# Antibody swaps against an SseB N-terminal domain

The target is a bacterial SseB protein N-terminal domain-containing protein.

Target sequence: MAAFIKQANTYFVALYPQSGGSGRINFYCADDYRLYVIFTEDAASSTNTFNAGTKTGVAYADIVHFPYYIDLARNEKPVNVTFNPDATPPRFVIHSNEPIGEGEM

Starting VH and VL, each numbered sequentially: VH: EVQLQESGPGLVKPSETLSLTCTVSGFSLREYDVSWVRQPPGKGLEWLGVMKPTGKAIYNSVFKSRLTISKDNSKNQVSLKLSSVTAADTAVYYCARVLEYDAVLGYWGQGTLVTVSS VL: DIVLTQSPDSLAVSLGERATINCRASESLYDDGNNYLHWFQQKPGQPPKLLIYRASNRFSGIPDRFSGSGSRTDFTLTISSLQAEDVAVYYCHQTHTWEQTFGGGTKVEIK

In silico complex, binder last:
């Protein structure tokens, strides 16, 4: 399945003080696609997944990067998600309106 | 604490509408899916449908013509309505929340028995 | 609809012996390295309790004697040494599609 882009229509943000500073951002995208980004102190020990039947991706990120994800989500209109289910493990990119690698950074 | 609690009348007459409420706490309905599952006495588990964070519901195709799932995010409530009930709809009704990273039903209410009888 | 067929319908096992429960799916539950098949335990008067998710991952707090295996359409729950508290009905469950389904259940009893 080739990589594809879905615009994020809305998102939900949570910080979990009682769980050692973990957090979560859910991106709810076009065509019922969704990406959950789980923020922990030990993200590297978890593996991304994509369920094509429910159009749901799960990614893991280090909690120290949480503010950068928030900054992107709040300031970019629209925010997009690139889904790459053929990567091993599945890979996702949350980005501005343009595709990854377009010199934005 | 994640908690789910089903409530509603225990007895419903045939041909009427069964109406249940799942009250949740410890999480946001904007964050997690909530499903309804039922179990007729002495029988297996039967998935009825899911309320997604976006407000869109997906239904078991067998029940779709009689079933409505809705929610009120501010009241932390997910509602189930099943119309035109018969004795076959007698069951324990559960609501359940998915795990933090998966659609697996990890957290369940205690369930509420609904009996359809004259 | 994805149909899940469990076998056997019931099973009697001596304490300390192995119990094996099978679940067959009408189509593959595999997607990108994961099998979206889960196992639940249900004791009388209680809601179902999650044991195993995505075929082989033990949920938090579940004893080592419970293990899951299999892929795509054929899955197995194994209780390596049956304990008295393991008397229950066991269900497989799939979340590969939005229209989720359960197996018919397997009742496990002490022989």
């Amino acid at each position: 399945m080739a990589a594809f882009i879905k615009q994020a229509n809305t998102y939900f943000v949570a910080l979990y003080p009682q769980s050692g500073g973990s957090g979560r951002i859910n991106f709810y995208c076009a065509d019922d696609y969704r990406l959950y980004v789980i923020f922990t102190e030990d993200a590297a020990s978890s593996t991304n997944t994509f369920n094509a039947g429910t159009k749901t991706g799960v990614a893991y990120a280090d909690i120290v990067h949480f503010p950068y994800y928030i900054d992107l989500a709040r300031n970019e209109k629209p925010v997009n998600v690139t889904f790459n289910p053929d990567a091993t493990p599945p890979r996702f990119v949350i980005h501005s309106n343009e595709p990854i690698g377009e010199g934005e950074m | 604490e994640v908690q789910l609690q089903e409530s509603g009348p225990g007895l419903v007459k045939p041909s009427e509408t069964l109406s249940l409420t799942c009250t949740v706490s410890g999480f946001s309905l904007r964050e997690y899916d909530v499903s309804w599952v039922r179990q007729p006495p002495g029988k297996g588990l039967e998935w009825l449908g899911v309320m997604k964070p976006t407000g869109k519901a997906i239904y078991n195709s067998v029940f779709k013509s009689r079933l409505t799932i809705s929610k009120d995010n501010s009241k932390n409530q997910v509602s189930l309505k099943l119309s035109s009930v018969t004795a076959a709809d007698t069951a324990v009704y559960y609501c359940a929340r998915v795990l933090e990273y998966d659609a697996v039903l990890g957290y369940w209410g205690q369930g509420t028995l609904v009996t359809v009888s004259s | 609809d994805i149909v899940l067929t469990q076998s056997p319908d019931s099973l009697a096992v001596s304490l300390g012996e192995r119990a094996t429960i099978n679940c067959r799916a009408s189509e593959s539950l595999y997607d990108d390295g994961n099998n979206y098949l889960h196992w639940f335990q249900q004791k009388p008067g209680q809601p179902p309790k999650l044991l195993i998710y995505r075929a082989s991952n033990r949920f938090s707090g579940i004893p080592d004697r419970f293990s899951g295996s299999g892929s795509r359409t054929d899955f197995t729950l194994t209780i390596s040494s049956l304990q008295a508290e393991d008397v229950a009905v066991y269900y497989c469950h799939q979340t590969h599609t939005w229209e989720q389904t359960f197996g018919g259940g397997t009742k496990v009893e002490i022989k």

All structures and binding effects here are model predictions, and experiments could show otherwise.

## Round 1: VH Glu31Phe

This CDR-H1 swap makes the modelled interaction much weaker. The glutamate lies against target Phe12 and Arg24 and hydrogen-bonds to Tyr16. Phenylalanine keeps Phe12 and a backbone bond to Asn26, but trades Arg24 and Tyr16 for Val13 and Ala14. The site probably needs polar pairing more than added hydrophobic surface.

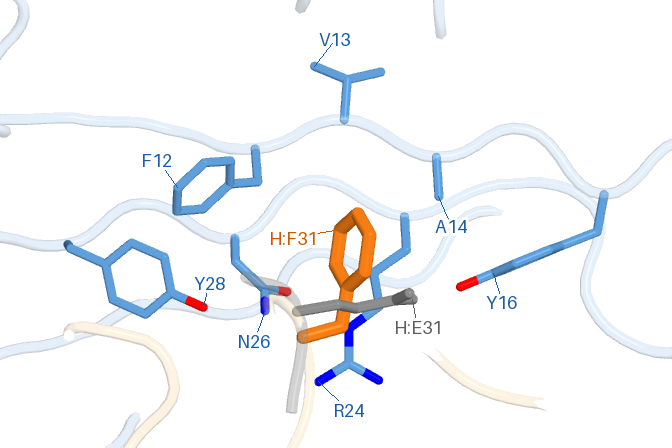
VH Glu31Phe near target Phe12, Tyr16 and Arg24, with the old side chain gray, the new orange and target residues blue. These views use one predicted model apiece and draw its polar contacts as dashes; only those that persist from model to model count as bonds in the text.

## Round 2: VH Ser28Gly

The variant ranks lower than the baseline. Serine in CDR-H1 rests against target Phe12, whereas glycine makes no lasting contact, and VH Glu31 also slips off target Arg24. Removing even this small side chain may loosen the loop.

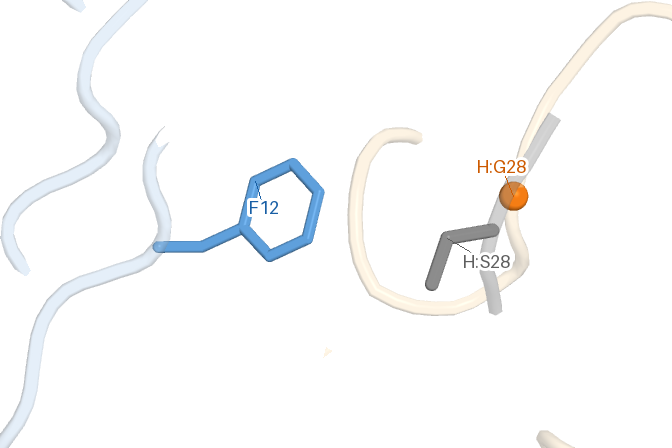
VH Ser28Gly beside target Phe12.

## Round 3: VH Ser28His/Glu31Ser

Together these give a far poorer predicted binder. Histidine preserves the contact with target Phe12. Ser31 bonds through backbone to target Arg24 and Asn26, but loses the Tyr16 hydrogen bond. That loss echoes round 1, although the histidine could share the blame.

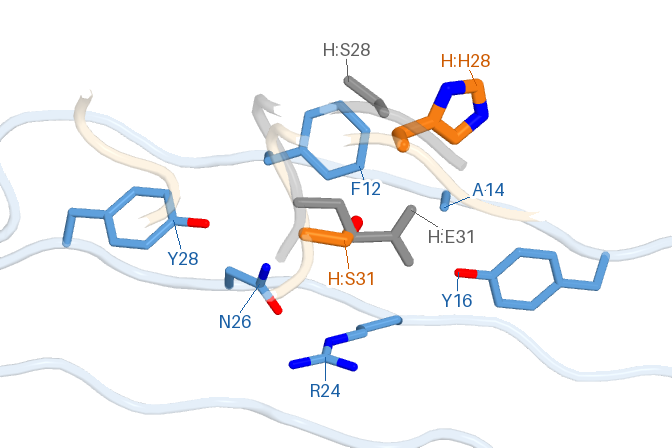
VH Ser28His/Glu31Ser with target Phe12, Tyr16, Arg24 and Asn26.

## Round 4: VH Glu31Trp/VL Trp98Thr

The design is expected to be a much weaker binder. It gives up both the VH glutamate and the CDR-L3 tryptophan that lies against target Arg34 and Thr54. The model cannot place this variant reliably, so its contacts offer no explanation.

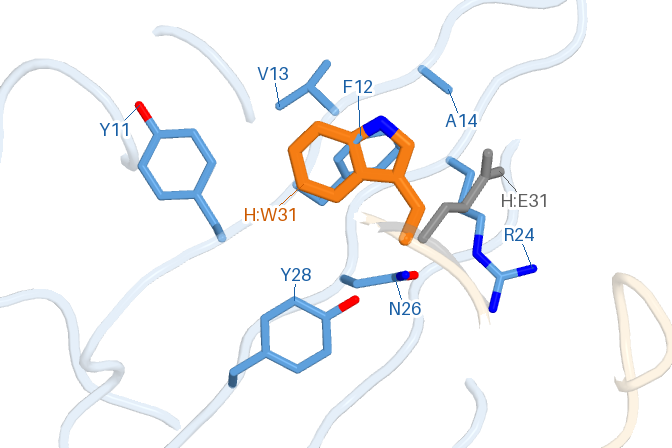
VH Glu31Trp, laid onto the earlier design's pose, near target Phe12, Arg24 and Asn26.

## Round 5: VL Asp31Ser

This variant is predicted to bind more tightly and becomes the baseline. The CDR-L1 aspartate hydrogen-bonds to the backbone of target Ala52, while serine only grazes Phe50 and Ala52. Neighboring VL Asp32, however, now settles against target Phe50. A small, neutral residue may help the loop seat itself.

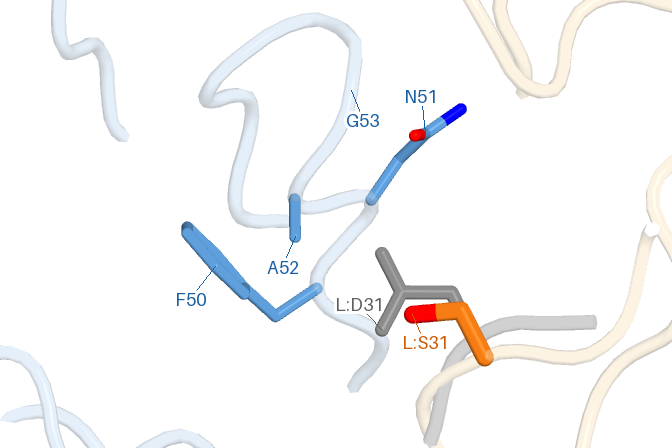
VL Asp31Ser beside target Phe50 and Ala52.

## Round 6: VL Asp32Glu/Tyr36Leu

The modelled interaction gets weaker with this CDR-L1 pair. Glu32 still touches target Phe50 and reaches Pro85, but loses the bond to the Phe50 backbone and brings its negative charge near Asp86. Leucine, like tyrosine, contacts target Asn51. Either charge repulsion or the missing aromatic ring could be responsible.

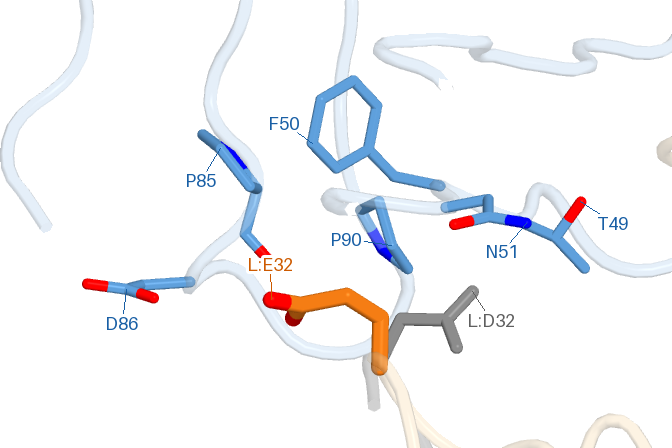
VL Asp32Glu near target Phe50, Pro85 and Asp86.

## Round 7: VH Ser28Ala/Asp33Ile

This pair ranks far lower. Alanine still meets target Phe12, but isoleucine cannot replace the salt bridge from Asp33 to target Arg34 and merely brushes Tyr36. VH Lys52 now sits near that positively charged arginine, and VH Lys56 loses its bridge to target Asp32. A disrupted charge network is the likely cause, though neither swap is tested alone.

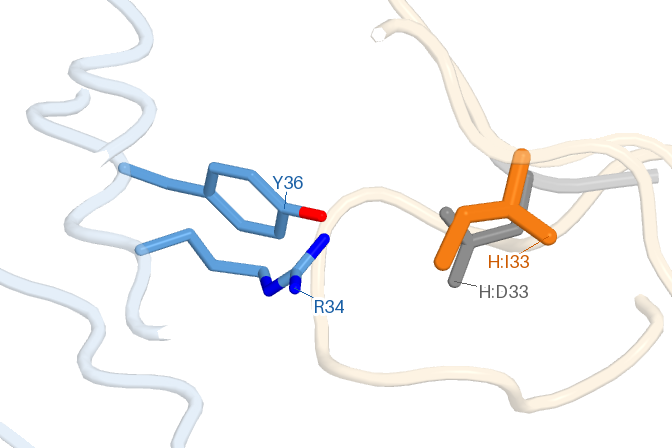
VH Asp33Ile with target Arg34 and Tyr36.

## Round 8: VL Tyr36Gln

The result is a poorer predicted binder. Glutamine keeps the contact with target Asn51, but backbone bonds to target Arg24 and Phe50 disappear elsewhere, and new contacts from VH Asp102 do not compensate. Together with round 6, this suggests that the tyrosine ring helps hold the interface in position.

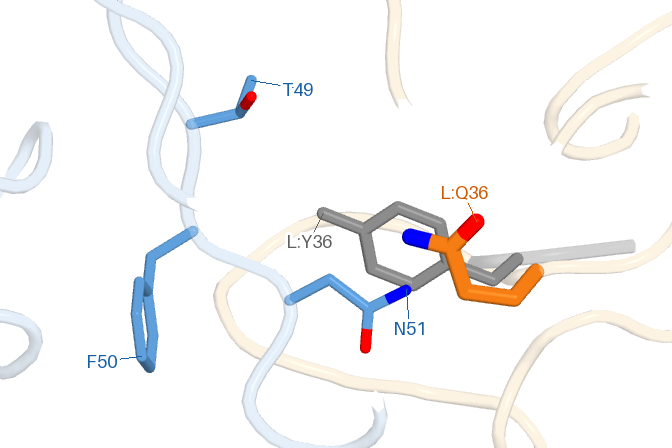
VL Tyr36Gln near target Phe50 and Asn51.

## Round 9: VL Arg54His

Predicted binding is essentially unchanged, and the baseline stays. The CDR-L2 arginine only skims target Thr49, and histidine makes no persistent contact. This position appears peripheral.

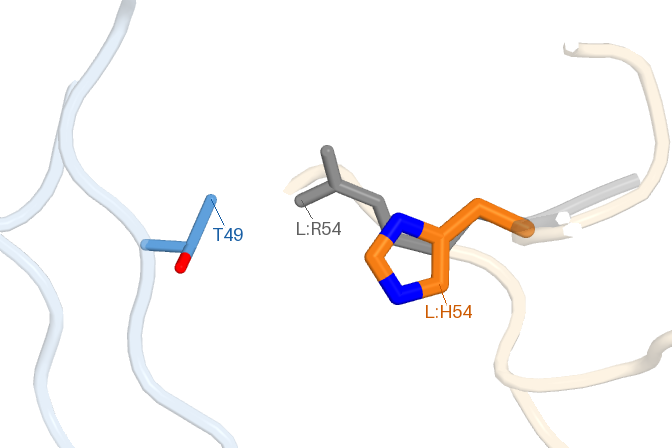
VL Arg54His beside target Thr49.

## Round 10: VH Pro53Ile/Lys56Phe

With these CDR-H2 swaps, the design is predicted to bind much more weakly. In the baseline, proline lies against target Tyr28 and lysine forms a salt bridge with target Asp32. Phenylalanine cannot supply that charge, which may matter, but the variant's pose is too uncertain to say.

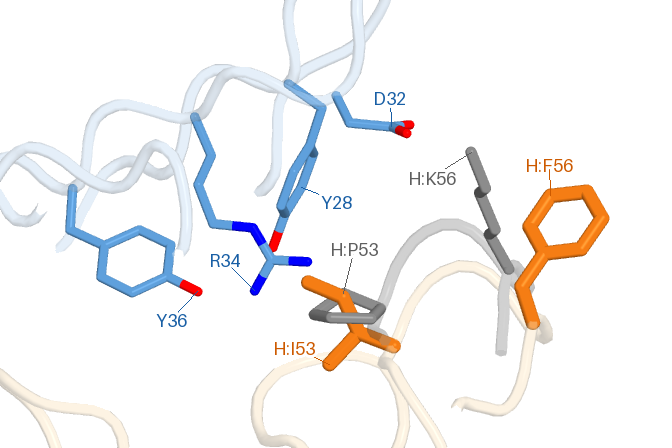
VH Pro53Ile/Lys56Phe near target Tyr28, Asp32 and Arg34.

## Round 11: VH Glu31Ser/Thr54Ser

The ranking drops sharply, and no dependable pose emerges. The swaps remove the glutamate that bonds to target Tyr16 and trim the CDR-H2 threonine touching target Tyr28. Every replacement of VH Glu31 has accompanied a large decline, so Ser54 need not be at fault.

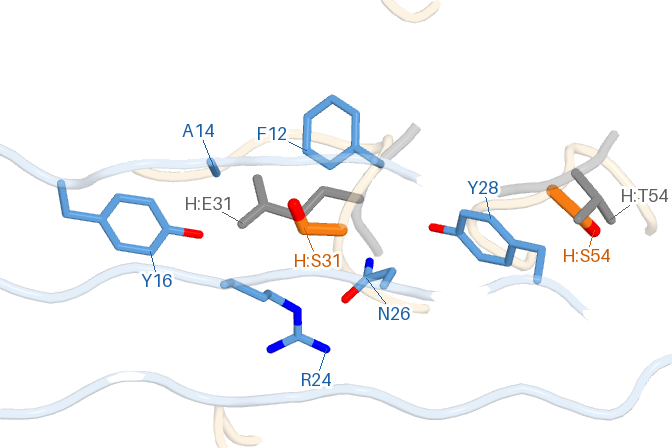
VH Glu31Ser/Thr54Ser with target Tyr16, Arg24 and Tyr28.

## Round 12: VH Arg30Leu/VL Trp98Glu

This combination is expected to be a weaker binder. Leucine in CDR-H1 retains arginine's contact with target Phe12 and its backbone bond to Tyr28. Glutamate abandons tryptophan's contacts with target Arg34 and Thr54, only grazing Gly53, and VH contacts with target Arg24 also lapse. Losing the broad ring is a plausible but unproven cause.

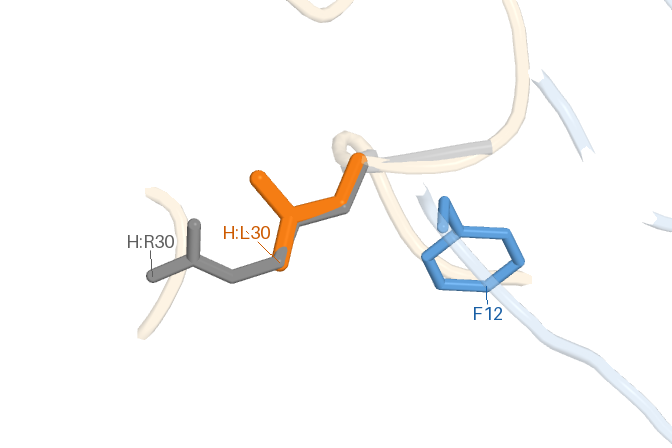
VH Arg30Leu beside target Phe12.

## Round 13: VH Glu100Asp/VL Asp32Glu

The variant ranks about level with the baseline and is not kept. In CDR-H3, aspartate replaces a backbone bond to target Arg24 with a salt bridge. VL Glu32 again loses the bond to the target Phe50 backbone and approaches Asp86. The effects may cancel, or both may be small.

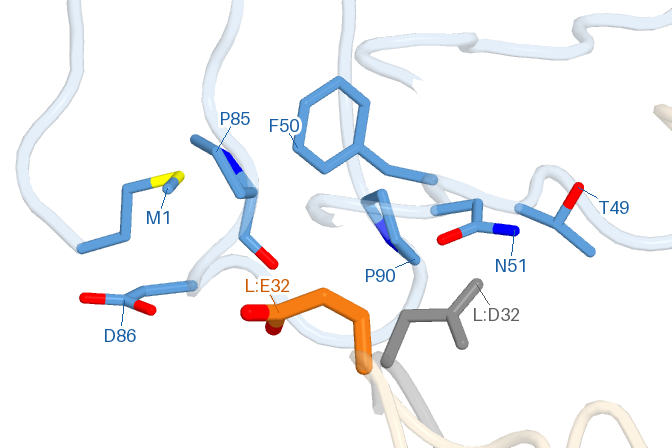
VL Asp32Glu with target Phe50, Pro85 and Asp86.

## Round 14: VH Arg30Lys/Val98Gln

The modelled interaction gets stronger, and both swaps enter the baseline. Lysine keeps arginine's contacts with target Phe12 and Tyr28. In CDR-H3, valine has no stable partner, whereas the longer, polar glutamine hydrogen-bonds to target Tyr36. That bond is an attractive explanation, although lysine's contribution cannot be separated.

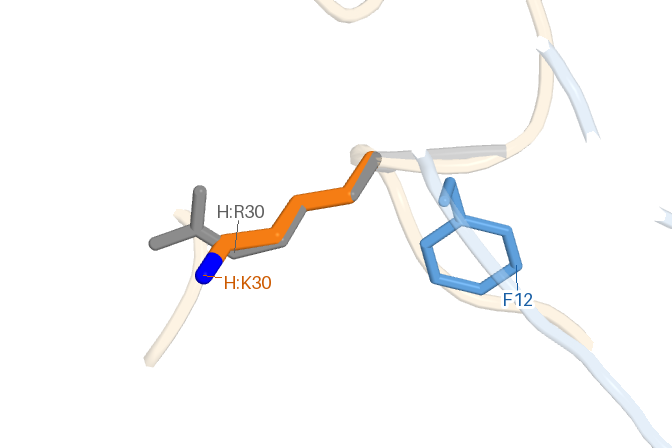
VH Arg30Lys next to target Phe12.

## Round 15: VH Tyr32Phe

Predicted binding holds steady, so the baseline keeps its tyrosine. Phenylalanine in CDR-H1 loses the hydrogen bond to target Arg24 but still lies against that residue. The hydroxyl seems dispensable when the ring remains.

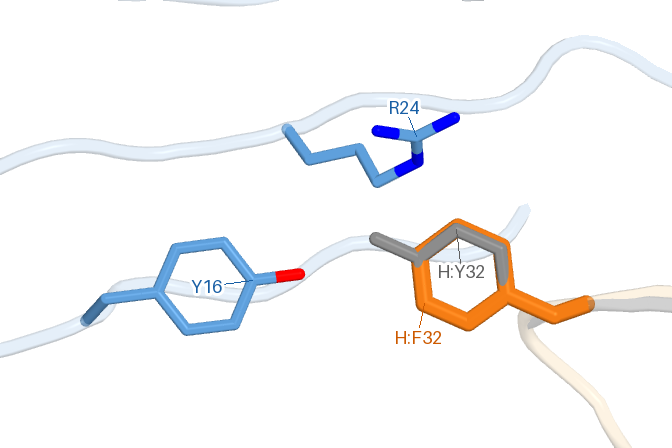
VH Tyr32Phe near target Tyr16 and Arg24.

## Round 16: VH Tyr32Phe/VL Asp32Tyr

This pair makes a better predicted binder, and both swaps are carried forward. VH Phe32 behaves as before. VL Tyr32 gives up the bond to the target Phe50 backbone, but spreads across Phe50, Pro85 and Asp86 and bonds to the backbone of Met1. Because the VH swap alone is neutral, the gain probably comes from the VL tyrosine, which covers more surface and removes a negative charge near target Asp86.

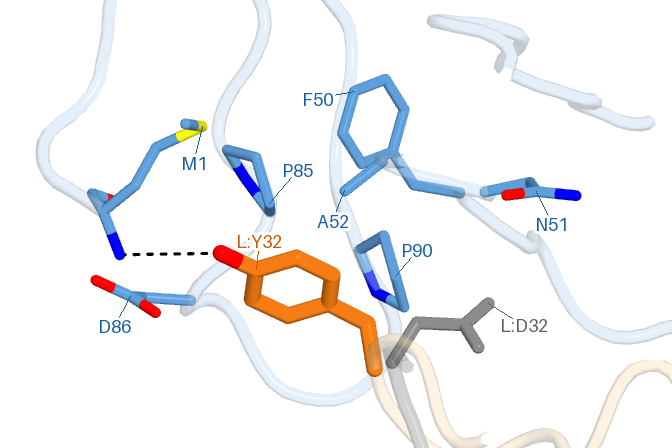
VL Asp32Tyr among target Met1, Phe50, Pro85 and Asp86.

## Round 17: VH Pro53Ser

The ranking hardly moves, and proline stays. Serine keeps the contact with target Tyr28 and adds a hydrogen bond to it, while VH Glu31 loses its backbone bond to the same residue. One bond may simply replace the other.

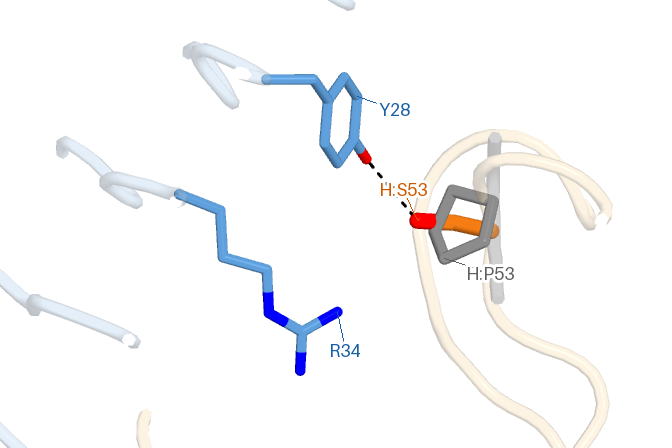
VH Pro53Ser near target Tyr28 and Arg34.

## Round 18: VH Tyr101Phe

The modelled interaction is about as strong as before, leaving the baseline in place. Either ring at this CDR-H3 position only lightly contacts target Ile38, Val58 and Tyr60, so the hydroxyl appears to add little.

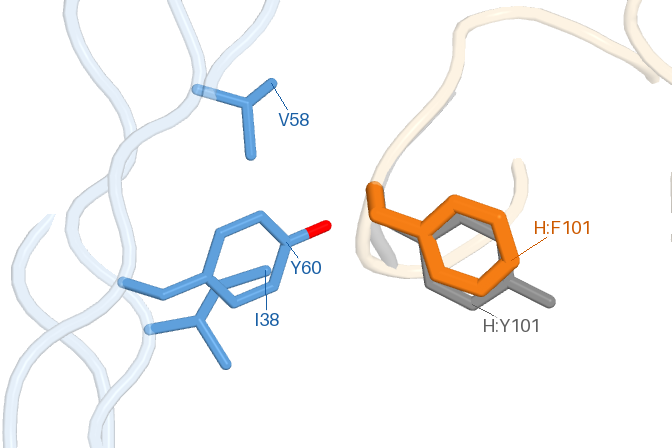
VH Tyr101Phe with target Ile38, Val58 and Tyr60.

## The final design

The best design comes from round 16 and carries VH Arg30Lys/Tyr32Phe/Val98Gln and VL Asp31Ser/Asp32Tyr. It ranks far higher than the starting antibody, and its interface is predicted with confidence.

Final sequences: VH: EVQLQESGPGLVKPSETLSLTCTVSGFSLKEFDVSWVRQPPGKGLEWLGVMKPTGKAIYNSVFKSRLTISKDNSKNQVSLKLSSVTAADTAVYYCARQLEYDAVLGYWGQGTLVTVSS VL: DIVLTQSPDSLAVSLGERATINCRASESLYSYGNNYLHWFQQKPGQPPKLLIYRASNRFSGIPDRFSGSGSRTDFTLTISSLQAEDVAVYYCHQTHTWEQTFGGGTKVEIK

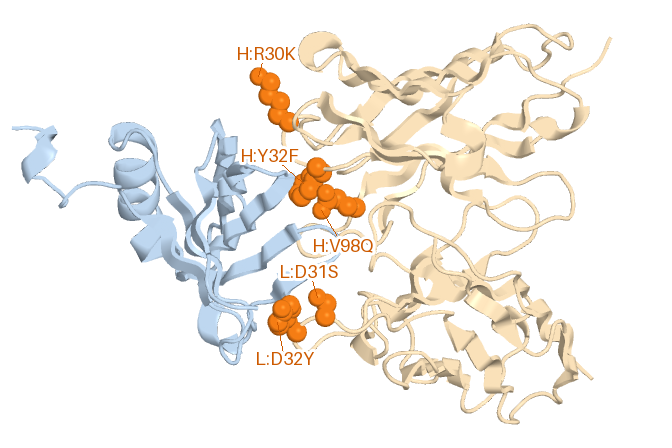
The final complex, with the target pale blue, the binder pale orange and side chains that differ from the start as orange spheres.

## What this target wants

Along the target's strands, the predictions favor matched polar and charged partners. The clearest is VH Glu31, against target Tyr16 and Arg24. Paired swaps also support VH Asp33 opposite target Arg34, VH Lys56 opposite target Asp32, and VH Gln98 reaching target Tyr36. Beside target Phe12, VH position 28 prefers serine to glycine, and lysine serves at position 30. Either phenylalanine or tyrosine suits VH positions 32 and 101, and proline or serine suits VH position 53.

In VL, the predictions favor a small, neutral serine at position 31 and aromatic rings nearby: Tyr32 across target Phe50, Pro85 and Asp86, Tyr36 against target Asn51 and, less certainly, Trp98 against target Arg34 and Thr54.

They argue against replacing VH Glu31, exchanging salt-bridging residues for hydrophobic ones, removing those VL rings and, more tentatively, leaving an acidic side chain near target Asp86.